The target is a LuxR C-terminal-related transcriptional regulator from Actinomycetes.

Target sequence: MTGSPTAPVRAAVSAHVTRLSGVRGRVLELIASGRSSKEICRELFLSRTALDYHVMSLRGALRASNRASIVARAYHEGLLVVGVWPPELTAA

Starting antibody Fv, numbered sequentially along each chain: VH: QVQLVQSGGGVVQPGRSLKLSCLASGYDFDYSHLNWVKQRPGRGLEWIGRIRFLNGNTHYNQDFKDRFTISRDKSKNTLYLQMNSLRPEDTAVYYCARRYRSGLADWGQGTLVTVSS VL: DIQMTQSPSTLSASVGDRVTITCKASENVYYYLSWYQQKPGKAPKLLIYGASDLHTGVPSRFSGSGSGTDFTLTISSLQPDDFATYYCGQLIGTLLTFGQGTKVEVK

Predicted complex (target, then binder):
Amino acid sequence: MTGSPTAPVRAAVSAHVTRLSGVRGRVLELIASGRSSKEICRELFLSRTALDYHVMSLRGALRASNRASIVARAYHEGLLVVGVWPPELTAA
Amino acid sequence: QVQLVQSGGGVVQPGRSLKLSCLASGYDFDYSHLNWVKQRPGRGLEWIGRIRFLNGNTHYNQDFKDRFTISRDKSKNTLYLQMNSLRPEDTAVYYCARRYRSGLADWGQGTLVTVSS
Amino acid sequence: DIQMTQSPSTLSASVGDRVTITCKASENVYYYLSWYQQKPGKAPKLLIYGASDLHTGVPSRFSGSGSGTDFTLTISSLQPDDFATYYCGQLIGTLLTFGQGTKVEVK
């Protein structure tokens, strides 16, 4: 096999990862647990517009195109603890 | 500025107990994983365990699981290590440390525990 | 339990040398590897996380590489401040295992 993931792709994602504390961090955990938008809004007392803002921010920070890739990249970047259920952030 | 300030060490006799403290400040530690690390004189680093500050969930190195308990008090922003049935090989410097990604980025200054008769 | 083995245990070097320290994991730890520097009487200091990501404030002469089971810390041009003991650590999931350490000392 000619290689691991290229350094430019990984470096760029790492450089753009923002602080994931507070509500945005909780949104990430709930997305990773499989909660729907409706469920997340109810649990966190968010409007759909507020949730969409946080999701868009996560997509930007993780260079992710959808919720599945948000979760995959969060694990790749070490932002979620492997092997723990429900999902937990590693640090803010 | 993240700070971890440790206290509670000292000289104790074998078989006794001791509780170490680690006061955390300068950060919102709710989602933090706080760890305890042991280092015997002239030896390497040995992980004891971790606690998630938000919910108190713990994970331990099996070598310490039976005698050591990690806890925290959110109202005091303080992490604890309860050490029971102390033995001479528990003589060491004990560090608290905060996880960042795949590493421990913030460390306390260390607390010396000496177990001798 | 995942075991971490460092090589060498001790290394004599001069200022200006390129220093390479290796760390081998007993099983796949992907990128969940970190490097630490420790001086006598001081707490360890994080140098590298994610196998190759330089922690804030760490000089660029430090670099990390590798994935899976084989990892390397490189100091491109050793400085007087770099004489210390170095540890690798894997942190996949919640369990942390350190290597036994590598002492870098004056030749």
């Amino acid at each position: 096999m000619t290689g691991s993931p290229t350094a430019p792709v990984r470096a760029a994602v790492s450089a753009h990862v923002t602080r994931l504390s507070g509500v945005r961090g909780r949104v990430l955990e709930l997305i990773a647990s499989g909660r729907s938008s409706k469920e997340i809004c109810r649990e966190l007392f968010l409007s759909r517009t507020a949730l969409d803002y946080h999701v868009m921010s996560l997509r930007g920070a993780l260079r992710a195109s959808n919720r599945a890739s948000i979760v995959a990249r969060a694990y790749h970047e070490g932002l979620l603890v492997v092997g723990v259920w429900p999902p937990e952030l590693t640090a803010a | 500025q993240v700070q971890l300030v440790q206290s509670g060490g000292g000289v104790v006799q074998p078989g006794r107990s001791l509780k170490l403290s680690c006061l955390a400040s300068g950060y919102d530690f709710d989602y933090s994983h706080l760890n305890w690390v042991k280092q015997r004189p002239g030896r390497g680093l040995e992980w004891i365990g971790r606690i998630r500050f938000l919910n108190g969930n713990t994970h331990y190195n099996q070598d310490f699981k039976d005698r050591f308990t990690i806890s925290r008090d959110k109202s005091k922003n303080t992490l604890y290590l309860q050490m029971n049935s102390l033995r001479p090989e528990d003589t060491a410097v004990y560090y608290c440390a905060r996880r960042y990604r795949s590493g421990l980025a913030d460390w306390g200054q260390g607390t010396l525990v000496t177990v001798s008769s | 339990d995942i075991q971490m083995t460092q090589s060498p245990s001790t290394l004599s070097a001069s200022v200006g040398d390129r220093v390479t320290i290796t760390c081998k994991a007993s099983e796949n730890v992907y990128y969940y590897l970190s490097w630490y520097q420790q001086k006598p009487g001081k707490a360890p200091k994080l140098l590298i996380y994610g196998a190759s990501d330089l922690h804030t404030g760490v000089p660029s002469r430090f670099s990390g590489s590798g994935s899976g089971t084989d990892f390397t810390l490189t100091i491109s041009s050793l400085q007087p401040d770099d004489f210390a003991t170095y540890y690798c650590g894997q942190l996949i999931g919640t369990l942390l295992t350190f290597g036994q350490g590598t002492k870098v000392e004056v030749k």

Every structure and binding outcome here is computed, with predicted interfaces scored rather than measured.

## Mutant 1: heavy 50 and light 50

We begin with two substitutions, R to E at heavy position 50 and G to A at light position 50. The arginine forms a salt bridge with target E88, and the glycine's backbone hydrogen-bonds to target R10.

The pair is predicted to diminish binding, so the starting design remains the current lead. No reliable pose emerges. Repulsion from target E88 is plausible, but we cannot separate the two changes.

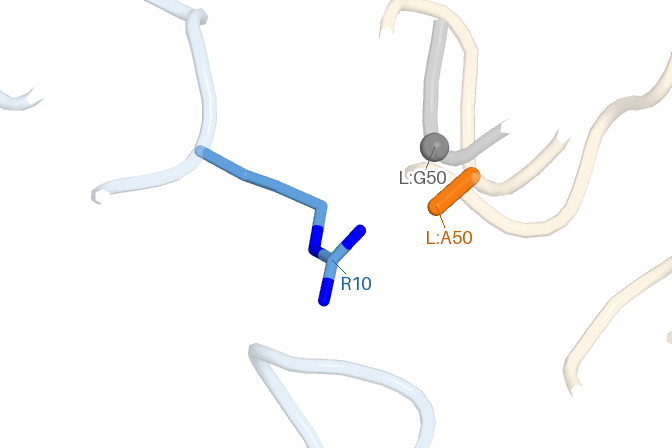
G to A at light position 50, with the old residue gray, the new one orange and target R10 blue. In every panel, a dashed line is a polar contact in that particular model; the text counts only contacts that most of the models share.

## Mutant 2: heavy 101

Next comes R to Y at heavy position 101. The arginine lies against target V17 and L79, and holds target E77 through a salt bridge and a backbone hydrogen bond.

Predicted affinity increases, and this becomes the current lead. In a shifted pose, tyrosine rests on target T18, L79 and A91 and hydrogen-bonds to the backbone of T18 and R19, while its own backbone pairs with that of target T90. This broader fit apparently outweighs the lost salt bridge.

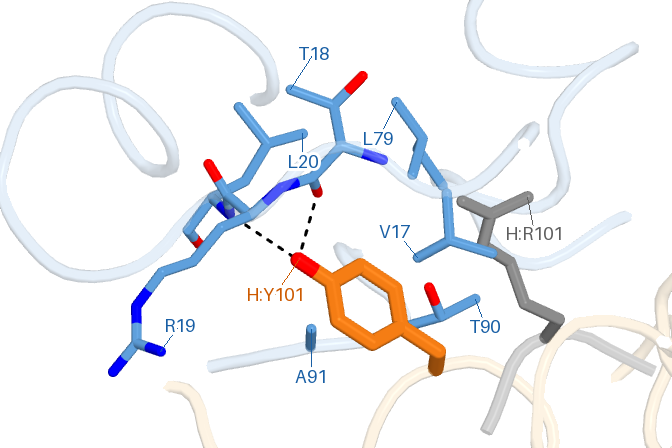
R to Y at heavy position 101, among target V17, T18, R19, L79, T90 and A91.

## Mutant 3: heavy 100 and light 53

Now take Y to F at heavy position 100, with D to Q at light position 53. The tyrosine contacts target A91, while the aspartate has no consistent partner.

This is a better predicted binder, and both substitutions carry forward. Phenylalanine only grazes target T90, and glutamine hydrogen-bonds to target S14. That bond may help, though either change could be responsible.

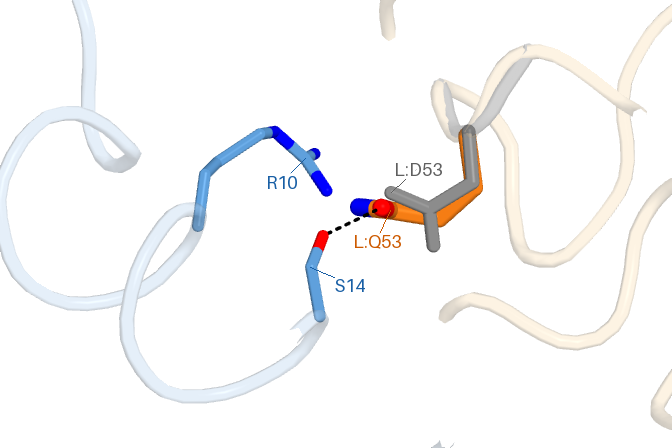
D to Q at light position 53, near target R10 and S14, with the old binder overlaid on the new pose.

## Mutant 4: light 94

Consider T to A at light position 94, where threonine brushes target V81 and V84.

Predicted affinity is essentially unchanged, so threonine stays. Alanine skims the same residues plus target V82, suggesting that neither side chain contributes much.

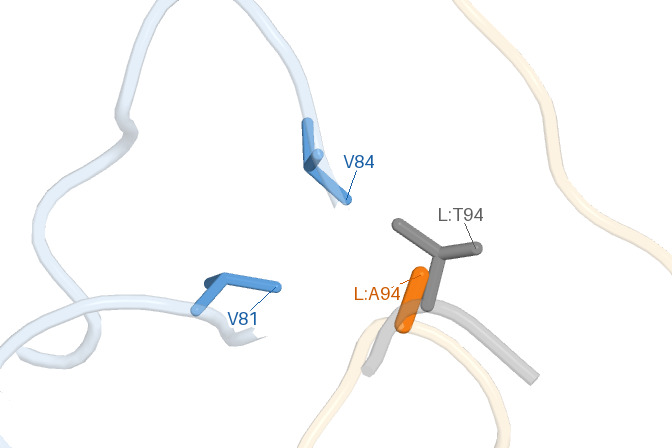
T to A at light position 94, beside target V81 and V84.

## Mutant 5: heavy 101

What about Y to R at heavy position 101? Tyrosine currently sits against target V17, L79 and A91, and shares a backbone hydrogen bond with target T90.

The reversal is inferior by the score, and we keep tyrosine. Arginine recovers its bonds to target E77 and still meets L79, but gives up the other contacts. Again, aromatic packing seems worth more here than charge pairing.

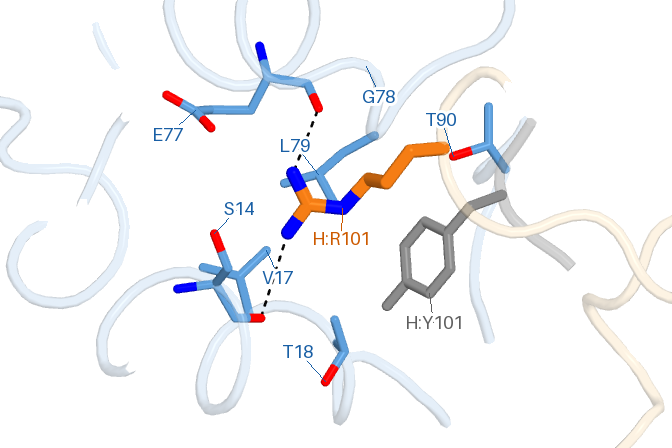
Y to R at heavy position 101, among target V17, E77, L79 and T90.

## Mutant 6: heavy 52

Here we have R to H at heavy position 52. Arginine makes salt bridges with target E29 and E88, and also leans on the latter.

The substitution is predicted to destabilize the complex and is dropped. Histidine still touches target E88 but forms neither bridge, probably because it is shorter and mostly uncharged.

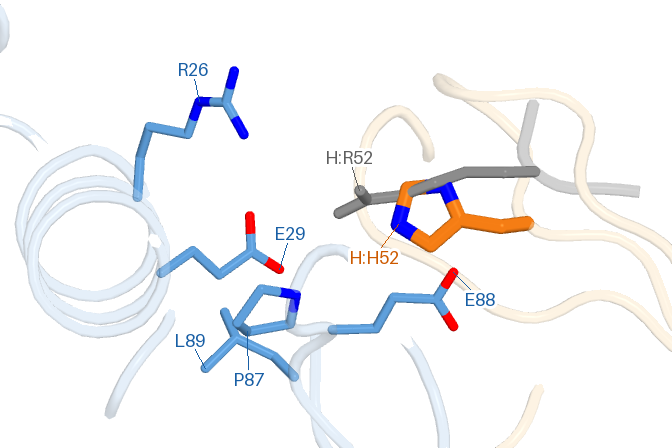
R to H at heavy position 52, near target R26, E29 and E88.

## Mutant 7: heavy 100

We turn to F to I at heavy position 100, where the ring makes only glancing contact with target T90.

Predicted affinity decreases, so the current lead stands. Isoleucine also grazes target T90, leaving the local contacts uninformative. Elsewhere, heavy R52 loses its bridge to target E88, and light Y32 and I92 lose hydrogen bonds, so the effect may be indirect.

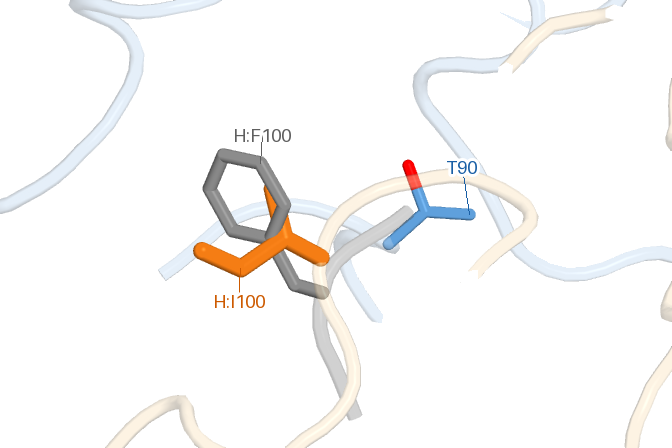
F to I at heavy position 100, beside target T90.

## Mutant 8: heavy 100

Now try F to V at heavy position 100, replacing that same ring at the edge of target T90.

We get a poorer predicted binder and retain phenylalanine. Valine lightly touches target T18, T90 and A91, and heavy R52 again loses its bridge to target E88. Perhaps side chains that branch near the backbone support this loop less well than a ring.

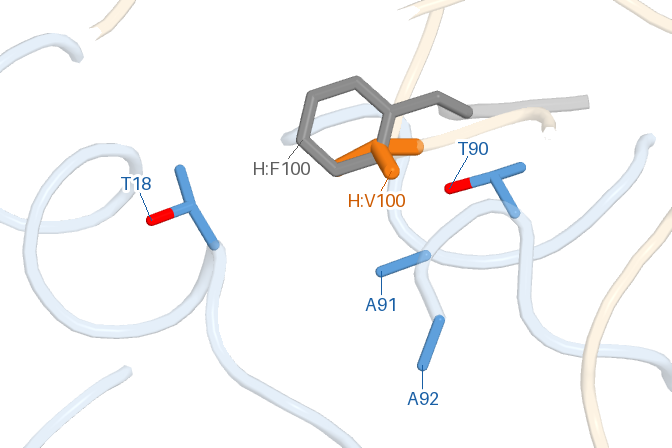
F to V at heavy position 100, near target T18, T90, A91 and A92.

## Mutant 9: heavy 33

This substitution is H to L at heavy position 33. Histidine presses against target E88 and hydrogen-bonds both to it and to the backbone of target L89.

Leucine is predicted to boost binding and joins the current lead. Yet it merely brushes target V81, E88, L89 and A92. Although some contacts elsewhere disappear, heavy R98 gains a hydrogen bond to the target backbone at A92, as does light Y31 at H76 and G78. The benefit may come from that resettling.

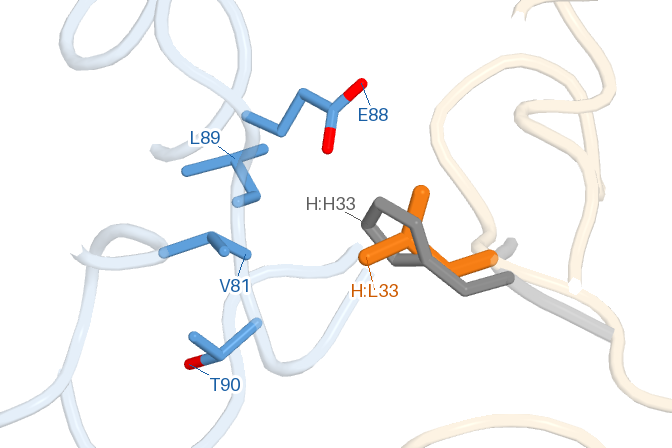
H to L at heavy position 33, among target V81, E88, L89 and T90.

## Mutant 10: light 30

Next is Y to W at light position 30, where tyrosine has no lasting contact with the target.

The two are about level by the score, and tyrosine remains. Tryptophan finds no regular partner either, so its larger ring presumably goes unused.

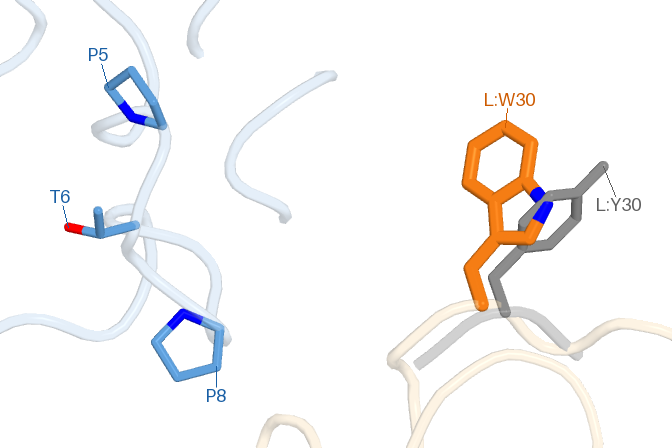
Y to W at light position 30, with target P5, T6 and P8.

## Mutant 11: light 30

With Y to Q at light position 30, the same unengaged ring becomes a flexible amide.

Predicted binding holds steady, and so does the current lead. Glutamine also lacks a consistent contact, which suggests this position lies outside the working interface.

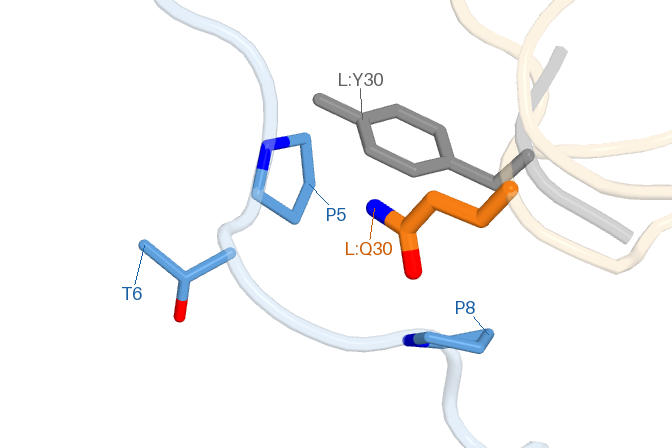
Y to Q at light position 30, with target P5, T6 and P8.

## Mutant 12: heavy 52

Now consider R to K at heavy position 52. At this stage, arginine bridges to target E29 and rests against target E88.

Lysine is predicted to stabilize the complex, and we carry it forward. It preserves both contacts, while heavy L33 settles against target E88. A slimmer positive side chain may leave room for that packing.

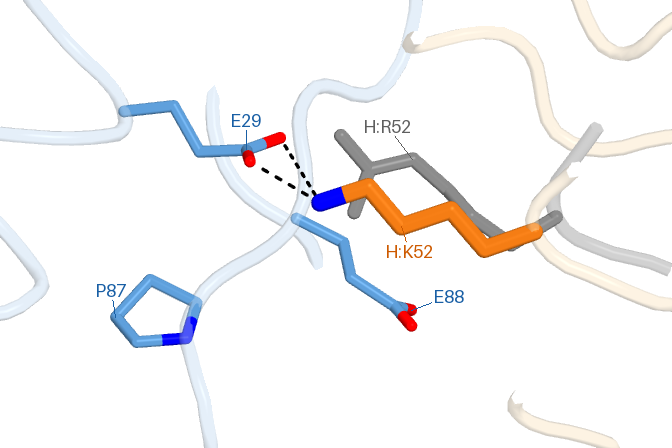
R to K at heavy position 52, near target E29, P87 and E88.

## Mutant 13: heavy 52

What happens with K to Y at heavy position 52? Lysine brings the salt bridge to target E29 and the contact with target E88.

Predicted affinity decreases sharply, so lysine stays. Tyrosine touches both glutamates and hydrogen-bonds to target E29, but the pose moves and heavy D28 loses its salt bridge to target R26. As with histidine, a ring seems a poor replacement for a flexible positive charge.

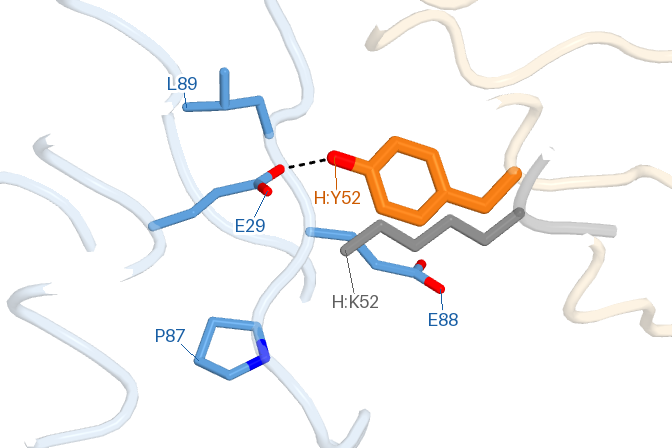
K to Y at heavy position 52, near target E29, P87, E88 and L89.

## Mutant 14: heavy 100

We revisit F to I at heavy position 100, with the phenylalanine now nestled against target A91.

This mutant is far inferior by the score and is set aside. Its pose is too uncertain to interpret, though the result fits a preference for an aromatic ring here.

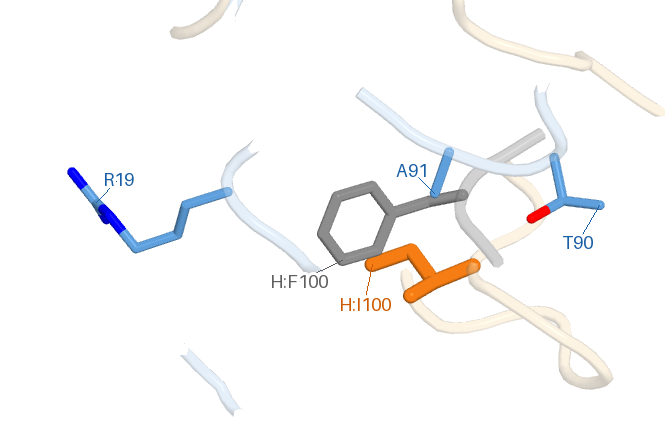
F to I at heavy position 100, with target R19, T90 and A91.

## Mutant 15: heavy 30

Take D to Y at heavy position 30, where aspartate just reaches target R26.

The result is a much poorer predicted binder, so we keep aspartate. There is no dependable pose to explain why. Losing a negative charge near that arginine could matter, as could the added bulk.

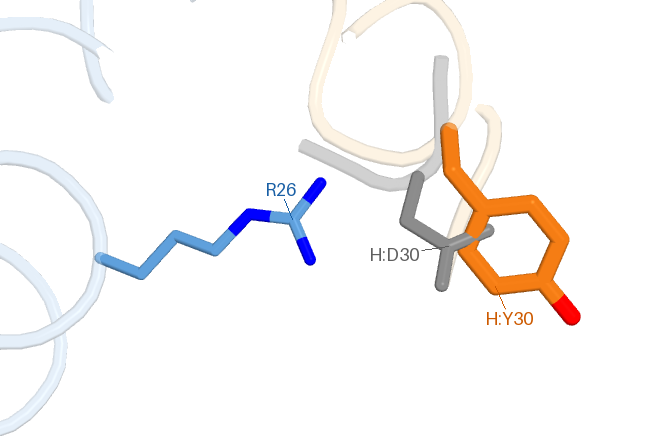
D to Y at heavy position 30, near target R26, with the mutant overlaid on the earlier design's pose.

## Mutant 16: heavy 27 and heavy 59

Here Y to W at heavy position 27 accompanies H to V at heavy position 59. Tyrosine lies against target A92, and histidine skims target V84.

Together they are predicted to diminish binding greatly, and neither is kept. Tryptophan still meets target A92, while valine has no stable partner. Heavy D28 loses its bridge to target R26, and heavy Y31 loses its packing against target E29 and L89. The larger ring may disturb its loop, but we cannot assign the cost to either substitution alone.

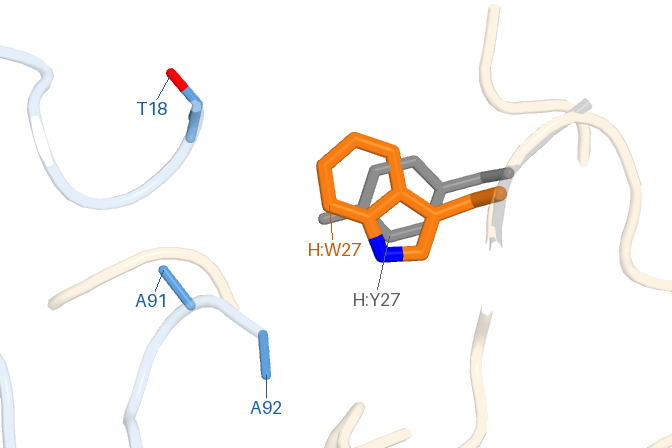
Y to W at heavy position 27, near target T18, A91 and A92, with the old binder overlaid on the new pose.

## What the predictions favor

The best design is mutant 12, a far better predicted binder than the start. It carries heavy L33, K52, F100 and Y101, together with light Q53.

Its sequence: VH: QVQLVQSGGGVVQPGRSLKLSCLASGYDFDYSLLNWVKQRPGRGLEWIGRIKFLNGNTHYNQDFKDRFTISRDKSKNTLYLQMNSLRPEDTAVYYCARRFYSGLADWGQGTLVTVSS VL: DIQMTQSPSTLSASVGDRVTITCKASENVYYYLSWYQQKPGKAPKLLIYGASQLHTGVPSRFSGSGSGTDFTLTISSLQPDDFATYYCGQLIGTLLTFGQGTKVEVK

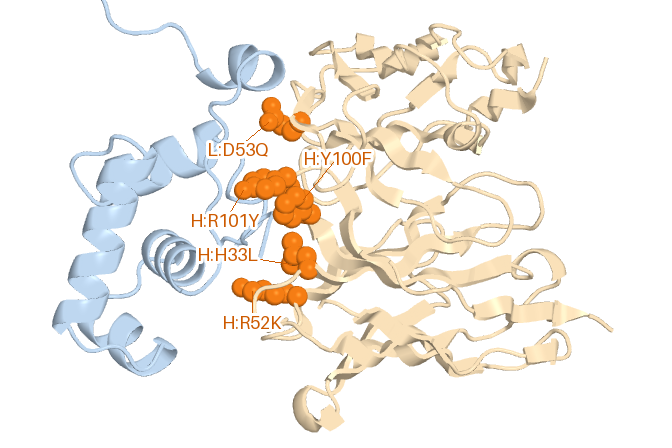
The whole final complex, with the target pale blue, the binder pale orange and side chains that differ from the start as orange spheres.

So what does this target want? The predictions favor an interface carried mainly by the heavy chain. Tyrosine at heavy 101 covers target V17, L79 and A91 while bonding to the target backbone, and phenylalanine at heavy 100 adds packing against A91. Target E29 and E88 suit positive partners, heavy K52 and R50 respectively, with leucine preferred over histidine nearby at heavy 33.

Around these, heavy D28 pairs with target R26, and the rings of heavy Y27, heavy Y31 and light Y31 supply further packing. Heavy S32, heavy R98 and light Y31 hydrogen-bond to the target backbone.

The predictions argue against histidine or tyrosine at heavy 52, isoleucine or valine at heavy 100, arginine at heavy 101 and tyrosine at heavy 30. Light 30 and 94 tolerate the substitutions tried, with no clear gain. Overall, they favor flexible positive side chains at the target's glutamates and aromatic rings on its nonpolar surface.